# Designing an antibody against a Fodinibius heavy-metal-associated domain

Our target was a heavy-metal-associated domain-containing protein from Fodinibius.

Target sequence: MQQSMKEKNIISENLKVLVFSSDINTRIKANRTKKELMALDGVYRADVDLDDPDKVLRIECHPQYEAALIEEKMTKLGFRSDRLI

Starting antibody Fv: VH: QVQLQQSGPGLVKPSQTLSLTCGISGDSISNYGSYWNWLRQSPSRGLEWLGRTYKLSSGGNDYAVSMKSRITINPDTSRNQFSLQLNSVTPEDTAVYYCARVGAIGGILTPQIFDVWGRGTLVTVSS VL: QSVLTQPPSASGTPGQRVTISCSGSSSNIGRSAVNWYQQVPGKPPKLLIYYNNKRPSGVSDRFSGSKSGTSASLAISGLQSEDEADYYCEALEVVPVSLVFGGGTKLTVL

Predicted complex (target, then binder):
Amino acid sequence: MQQSMKEKNIISENLKVLVFSSDINTRIKANRTKKELMALDGVYRADVDLDDPDKVLRIECHPQYEAALIEEKMTKLGFRSDRLI
Amino acid sequence: QVQLQQSGPGLVKPSQTLSLTCGISGDSISNYGSYWNWLRQSPSRGLEWLGRTYKLSSGGNDYAVSMKSRITINPDTSRNQFSLQLNSVTPEDTAVYYCARVGAIGGILTPQIFDVWGRGTLVTVSS
Amino acid sequence: QSVLTQPPSASGTPGQRVTISCSGSSSNIGRSAVNWYQQVPGKPPKLLIYYNNKRPSGVSDRFSGSKSGTSASLAISGLQSEDEADYYCEALEVVPVSLVFGGGTKLTVL
């Protein structure tokens, strides 16, 4: 709830990019992850590069968005993630 | 310290392809934390963003709508550089062309802040 | 026609304060931070202000920026002859994604 209130109070005037390695390894998993992350308030774009050996997840989000929220969501979806950027 | 070195011909004939290269030192074309852009500047249109490439996923390119039909930007990881190809040029494409980086500032990567610029290449399109 | 509107010129005398305006819309400045670039003739643009009002390392505190609604302003205090340059504002257009610039303002120090 504090993260949700923090996100709602932040003006969407800029974009921030977060980058993670992951173990997302199929298009079905990638499409589900994209849908679930895009549903989070303050996440504007999410992409998984299945051709990258690190299965990179790239997030465009609000400047105040915390990477830990992405990692927590990934864990709930059953995936590993490690922040790269 | 990141630096950009531009190269390419300064004279191109109408209907041909304008081709420029931007070499990178102090950073990598494969850095997920960077965007690699081409812009141009002319007296009649001022500064114009043409497009960018970045490592990965959804195709790794964004192009200005006005340029989409004629432009290609390609990374070259082995040479740590990226290129601009602009097809079917006319004299209205005469401009100084710049490559530019977007990188993290204050630990935050935003996709819109050009923090390093090449020196520019004047390209004249003329018979 | 540039997407963001700037006055084509501005002037002042040494020691004065000069402001340069940048006018946009709800689809760019209204939703995006504004960045400013200084361009000395014959050189590439240099980042001067980012995130509306922040200065990169090495930029004098005589330069300041602000944003209100769909407009932004660059202020230069204690004007010096070295400030004679072109100044450009820039913002993100979010649908479709595009980086848009003002037409530039030529600042003359008298």

Every structure and binding effect described here was predicted by a model, and none was measured in an experiment.

## The loops of the heavy and light chains

Step 1 combined H:Y32I/H:I108Y/L:S32E (H: and L: mark the antibody's heavy and light chains, target residues have no prefix, and each chain is numbered sequentially). The variant showed poorer predicted binding than the starting design, our running best. These mutations removed a ring from CDR-H1, added one to CDR-H3 and put an acid into CDR-L1. Neither design could be placed reliably on the target, so contacts offered no explanation, and we kept the start.

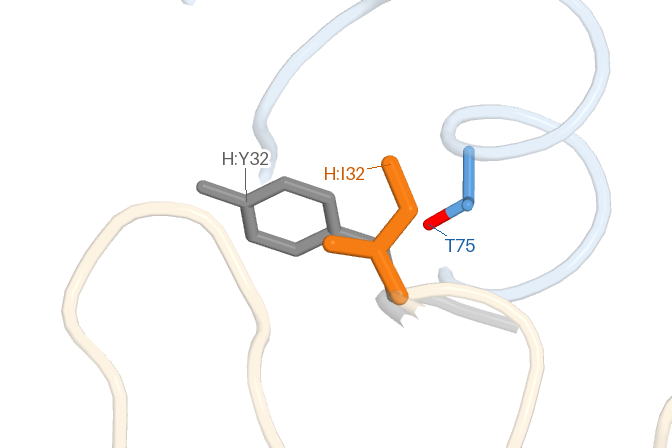
H:Y32I near target T75, with the old binder overlaid on the new placement, the old side chain gray, the new one orange and the target blue. Throughout, dashed lines are the polar contacts of just the one model drawn; the text counts only contacts that most of the models share.

Step 2 was H:S57N in CDR-H2, a variant expected to bind about as well as the running best. The starting serine had no dependable contacts to compare, but the asparagine lay against target D49, with a hydrogen bond involving the backbone. This exchange of small polar residues was not kept.

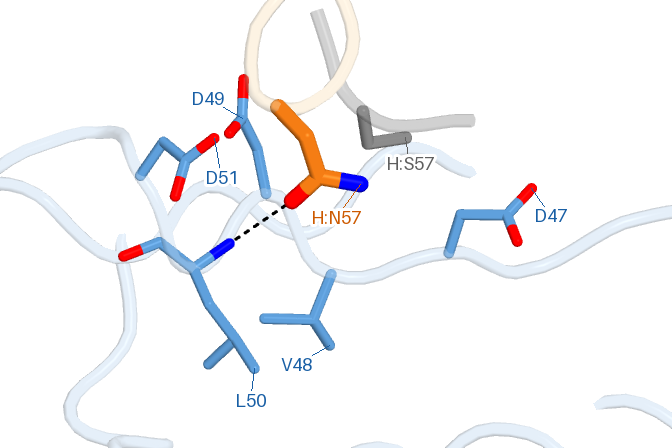
H:S57N beside target residues D47 to D51.

Carrying L:S32G/L:Y51F/L:L92I in step 3, the binder was essentially unchanged in predicted binding. Each light-chain loop held one mutation: L:G32 grazed target S12, L:F51 rested on N14, and L:I92 lay along I11, S12 and E13. The antibody now had a definable position but no clear advantage, so the start remained the running best.

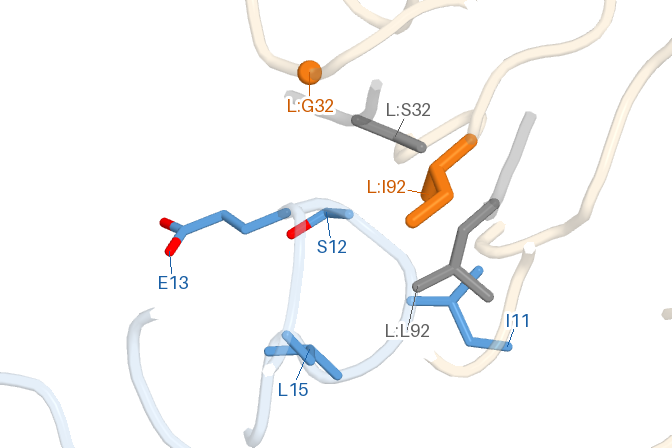
L:L92I and L:S32G with target I11, S12, E13 and L15.

Step 4 gave us mutant L:R31Y, and computed binding was roughly preserved. Replacing a positive charge in CDR-L1, the tyrosine only brushed target M5, K8 and E13. Such glancing contact probably buried little of the ring, and the arginine stayed.

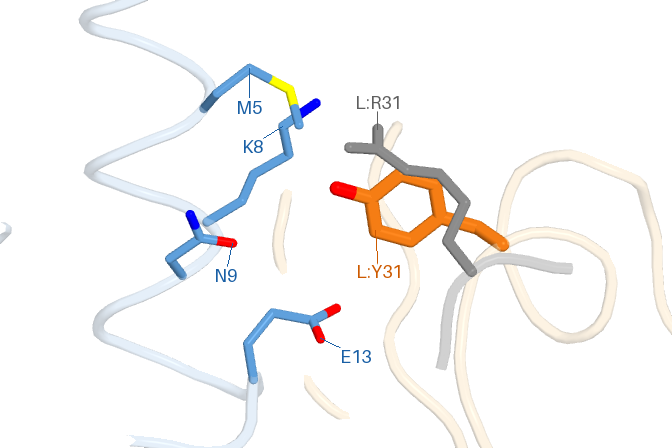
L:R31Y near target M5, K8, N9 and E13, with the old binder superimposed on the new placement.

Step 5 tried H:Y35F/H:S57D/H:P111F, and binding dropped, per the model. CDR-H1 lost a hydroxyl, CDR-H2 gained an acid, and CDR-H3 traded a rigid proline for an aromatic residue. With no trustworthy complex before or after, we could not assign blame, and all three mutations were discarded.

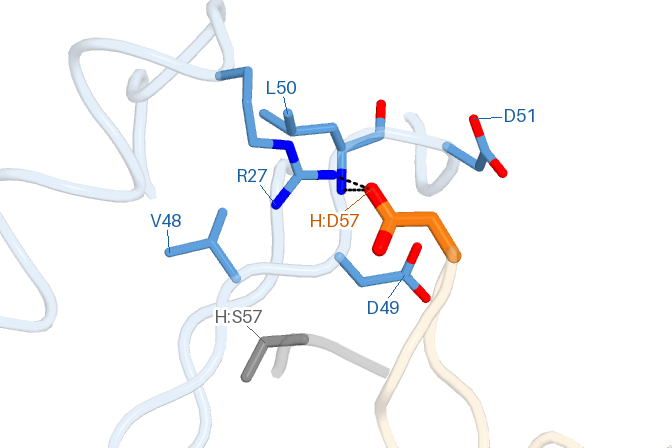
H:S57D near target R27 and V48 to D51, with the old binder overlaid on the new placement.

With L:L92F in step 6, the binder was expected to bind about as tightly as the start. The larger CDR-L3 side chain settled against target I11 and S12. There seemed to be room for a ring but little reward, and we retained leucine.

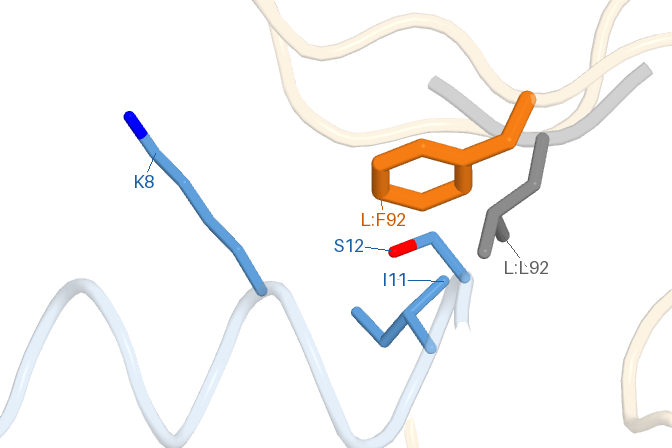
L:L92F with target K8, I11 and S12, the old binder superimposed on the new placement.

In step 7, the H:T110V variant showed practically unchanged binding in the model. Valine kept threonine's branched shape while replacing its hydroxyl with a methyl group, and from CDR-H3 it leaned on target N14. This conservative mutation was not carried forward.

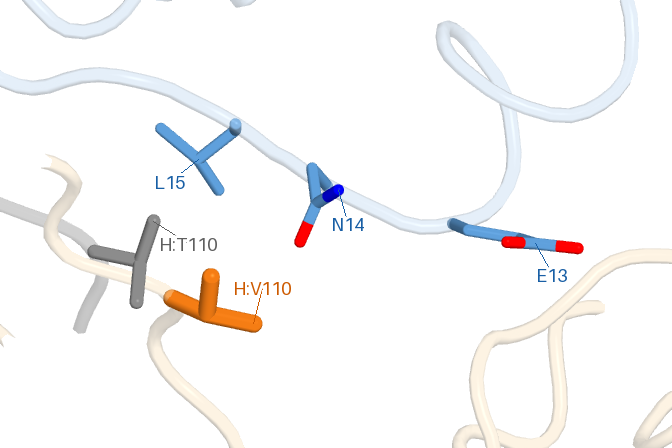
H:T110V beside target E13, N14 and L15.

Step 8, H:Y35V, was predicted to bind less tightly than the running best and was rejected. Neither design gave a reliable complex, so contacts could not tell us why. As a lone mutation, though, it suggested that this CDR-H1 position benefited from tyrosine's ring, its hydroxyl or both.

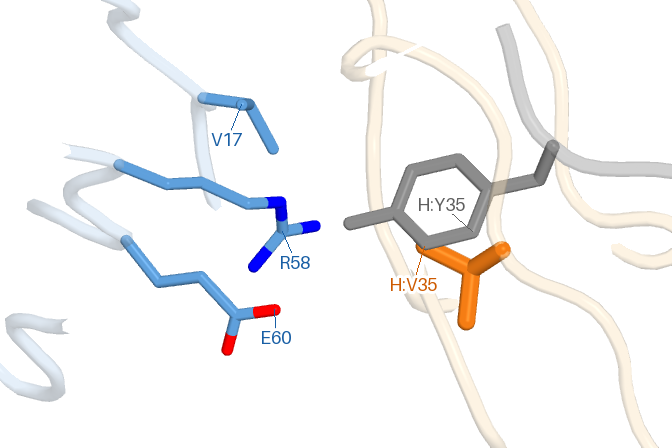
H:Y35V with target V17, R58 and E60.

## The heavy chain and the target's strands

Carrying H:Y54F in step 9, the binder was improved in predicted binding and became the running best. Where the tyrosine design had no settled position, this CDR-H2 phenylalanine lay against target R45 and R58. Arginine offers an aromatic ring both a flat charged group and a hydrocarbon stem. Since only a hydroxyl had been removed, one inference was that this polar group fitted poorly there.

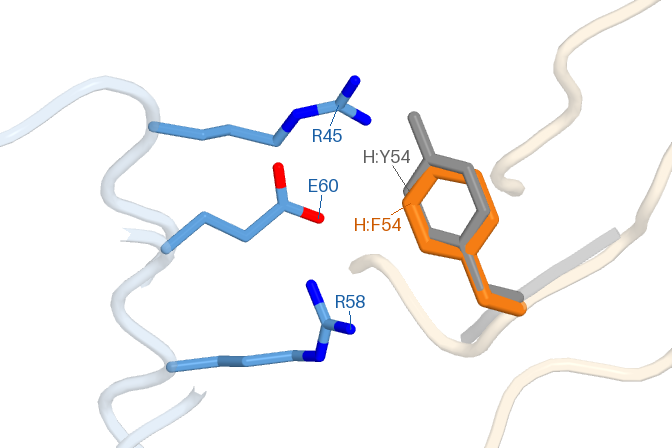
H:Y54F near target R45, R58 and E60, with the old binder overlaid on the new placement.

Step 10 added H:G33F, and computed binding was greatly enhanced. The CDR-H1 glycine had only skimmed target I85, whereas phenylalanine covered V17 and V19, and the antibody shifted on the target. Those strand valines formed a hydrophobic patch that glycine had no side chain to bury. Covering it was the likely benefit, although the repositioning may also have contributed. Our running best now carried both phenylalanines.

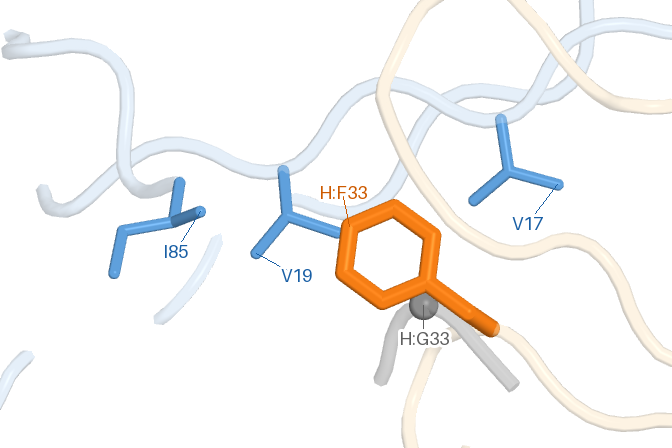
H:G33F with target V17, V19 and I85.

## The CDR3 loops and the target's I11 to K16 stretch

Step 11 tried L:L92V, and modelled binding fell. Leucine had made no lasting target contact in the running best. The shorter valine met target S12, the antibody shifted, and H:L109 gained a main-chain hydrogen bond to the backbone of target L15. These added contacts did not explain the loss, a reminder that touching more need not mean fitting better. Leucine stayed.

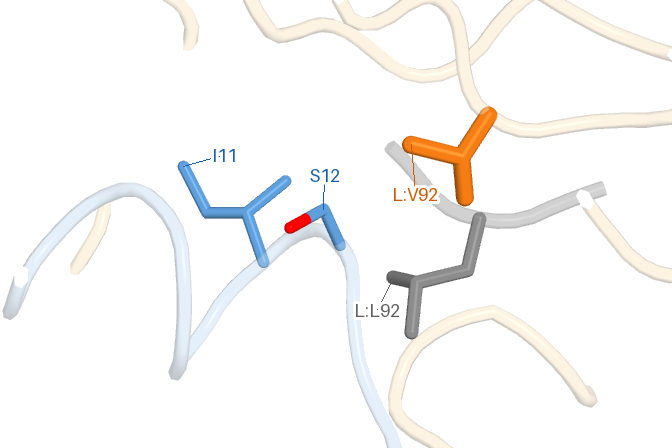
L:L92V near target I11 and S12, with the old binder superimposed on the new placement.

With L:E93V in step 12, the binder was expected to bind more tightly, and it became the running best. Neither glutamate nor valine held a steady contact with the target, but the neighbouring L:L92 now rested against target N14. The benefit therefore looked indirect: perhaps an uncharged, branched residue helped CDR-L3 present that leucine.

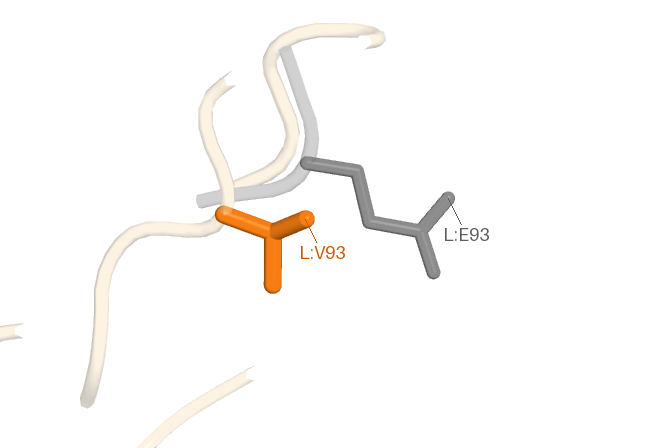
L:E93V, with no target residue near enough to be drawn.

In step 13, the H:P111D/L:I29F/L:V95R variant showed better predicted binding. H:P111 had merely grazed target N14, while H:D111 formed a backbone hydrogen bond with it, and the adjacent H:T110 came against target K16. Position L:29 stayed off the target, and L:R95 only brushed target Y44, where valine had sat more firmly. Removing proline may have freed the CDR-H3 backbone, but no variant isolated that mutation. All three entered the running best together.

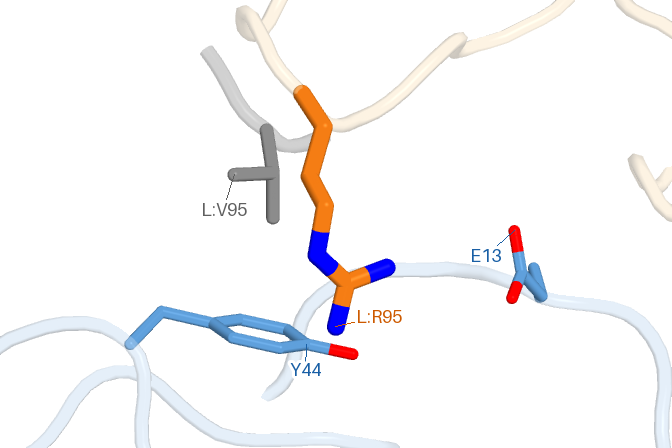
L:V95R with target E13 and Y44.

## The surface around target D49 and R58

Step 14 was H:L56Q, which was expected to bind far less tightly than the running best. This CDR-H2 leucine had nestled against target D47, V48, D49 and R58. Glutamine kept only D47, and the backbone hydrogen bond from H:G60 to target R45 disappeared. All those charges might have led you to favor a polar residue, but charged side chains also have carbon stems, and leucine's compact, nonpolar shape apparently suited them. We kept leucine.

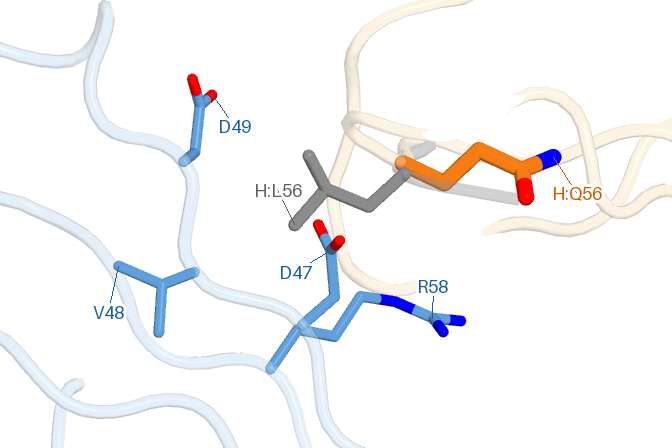
H:L56Q among target D47, V48, D49 and R58.

Carrying H:Y32K in step 15, the binder was severely impaired in predicted binding. The CDR-H1 tyrosine had fitted against target V19, D49, V56 and R58 while hydrogen bonding to D49 and D52. Lysine retained the V56 contact and a backbone hydrogen bond to R58, and it formed salt bridges with D52 and D54.

The disturbance also spread. H:F33 left target V17 and picked up L84, H:Y35 lost its hold on target E60, and H:R52 paired with E60 while approaching the like-charged R45. Salt bridges seemed a poor substitute for a ring that filled space and supported its neighbours, so tyrosine stayed.

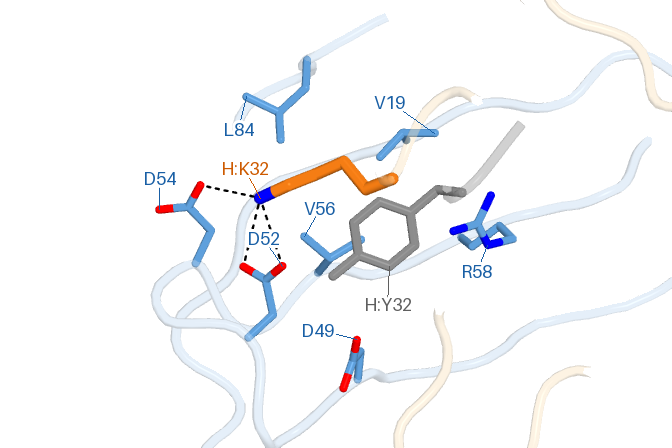
H:Y32K with target V19, D49, D52, D54, V56, R58 and L84.

## The flanks at target L15 and V48

Step 16 gave us mutant H:Q112L, with computed binding diminished. The CDR-H3 glutamine had touched target N14 and L15, while leucine kept only L15. Glutamine's longer, polar side chain was plausibly the better partner for an asparagine, and the running best stood.

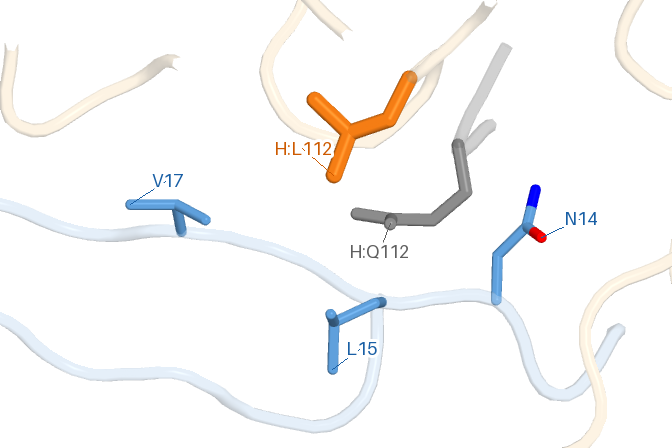
H:Q112L beside target N14, L15 and V17.

Step 17 tried H:L56F, and binding dropped sharply, per the model. Phenylalanine met target D47, V48, D49 and R58 just as leucine had, so the contacts alone did not explain the result. Taken with glutamine, it suggested that the site needed leucine's size and shape as well as its nonpolar character. The mutation was discarded.

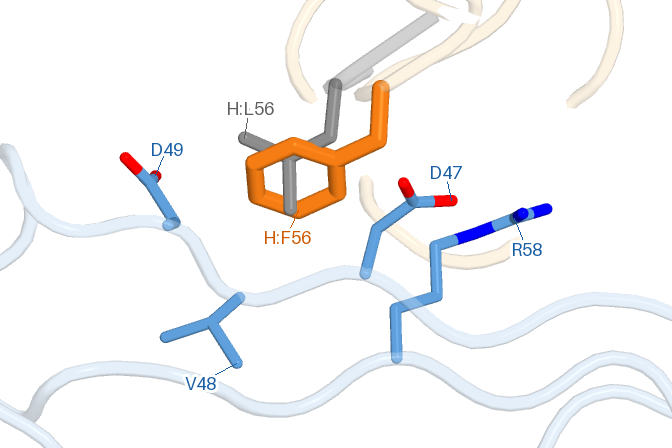
H:L56F among target D47, V48, D49 and R58.

With L:L92F in step 18, now made on the running best, the binder was expected to bind about as tightly as before. Leucine lay against target N14 and L15, and phenylalanine extended that contact to E13. As in step 6, the ring was tolerated without clear gain and was not kept.

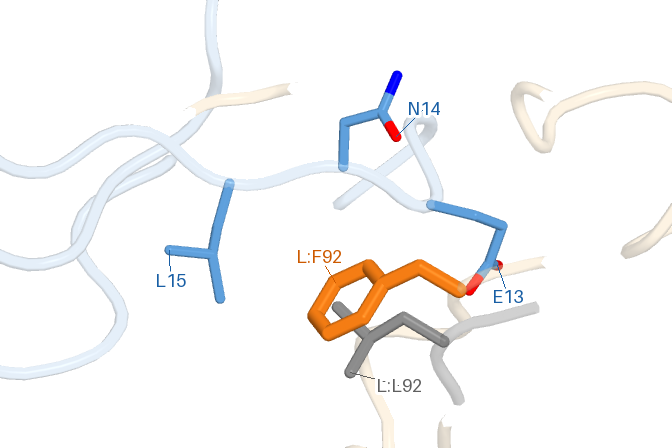
L:L92F with target E13, N14 and L15.

## The whole interface

The overall best was the design from step 13, carrying H:G33F/H:Y54F/H:P111D/L:I29F/L:E93V/L:V95R. It was predicted to bind far better than the start, with a confidently modelled interface.

Final sequence: VH: QVQLQQSGPGLVKPSQTLSLTCGISGDSISNYFSYWNWLRQSPSRGLEWLGRTFKLSSGGNDYAVSMKSRITINPDTSRNQFSLQLNSVTPEDTAVYYCARVGAIGGILTDQIFDVWGRGTLVTVSS VL: QSVLTQPPSASGTPGQRVTISCSGSSSNFGRSAVNWYQQVPGKPPKLLIYYNNKRPSGVSDRFSGSKSGTSASLAISGLQSEDEADYYCEALVVRPVSLVFGGGTKLTVL

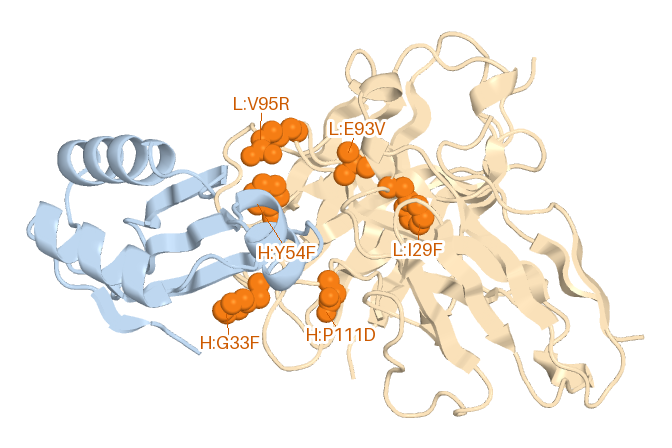
The whole final complex, with the target pale blue, the binder pale orange and side chains that differ from the start as orange spheres.

So what did this target want? Across its strands, the predictions favored aromatic side chains: H:F33 over the hydrophobic V17, V19 and I85, and H:F54 against R45 and R58. They also favored keeping tyrosines that combined close fit with hydrogen bonding, H:Y32 bonding to target D49 and D52, and H:Y35 to R58 and E60. Position H:56 called for leucine, next to a salt bridge from H:K55 to target D49 that no mutation tested.

Along the target's loop, the favored design held N14 through backbone hydrogen bonds from H:T110 and H:D111, with the polar H:Q112 alongside and L:R31 paired with target E13. In CDR-L3, the predictions accepted leucine or phenylalanine at L:92 and preferred valine to glutamate at L:93.

They argued against lysine at H:32, valine at H:35 or L:92, leucine at H:112, and either glutamine or phenylalanine at H:56. Although this surface carried many charges, the predictions favored well-fitted rings and nonpolar side chains on the strands, with polar contacts along the loop.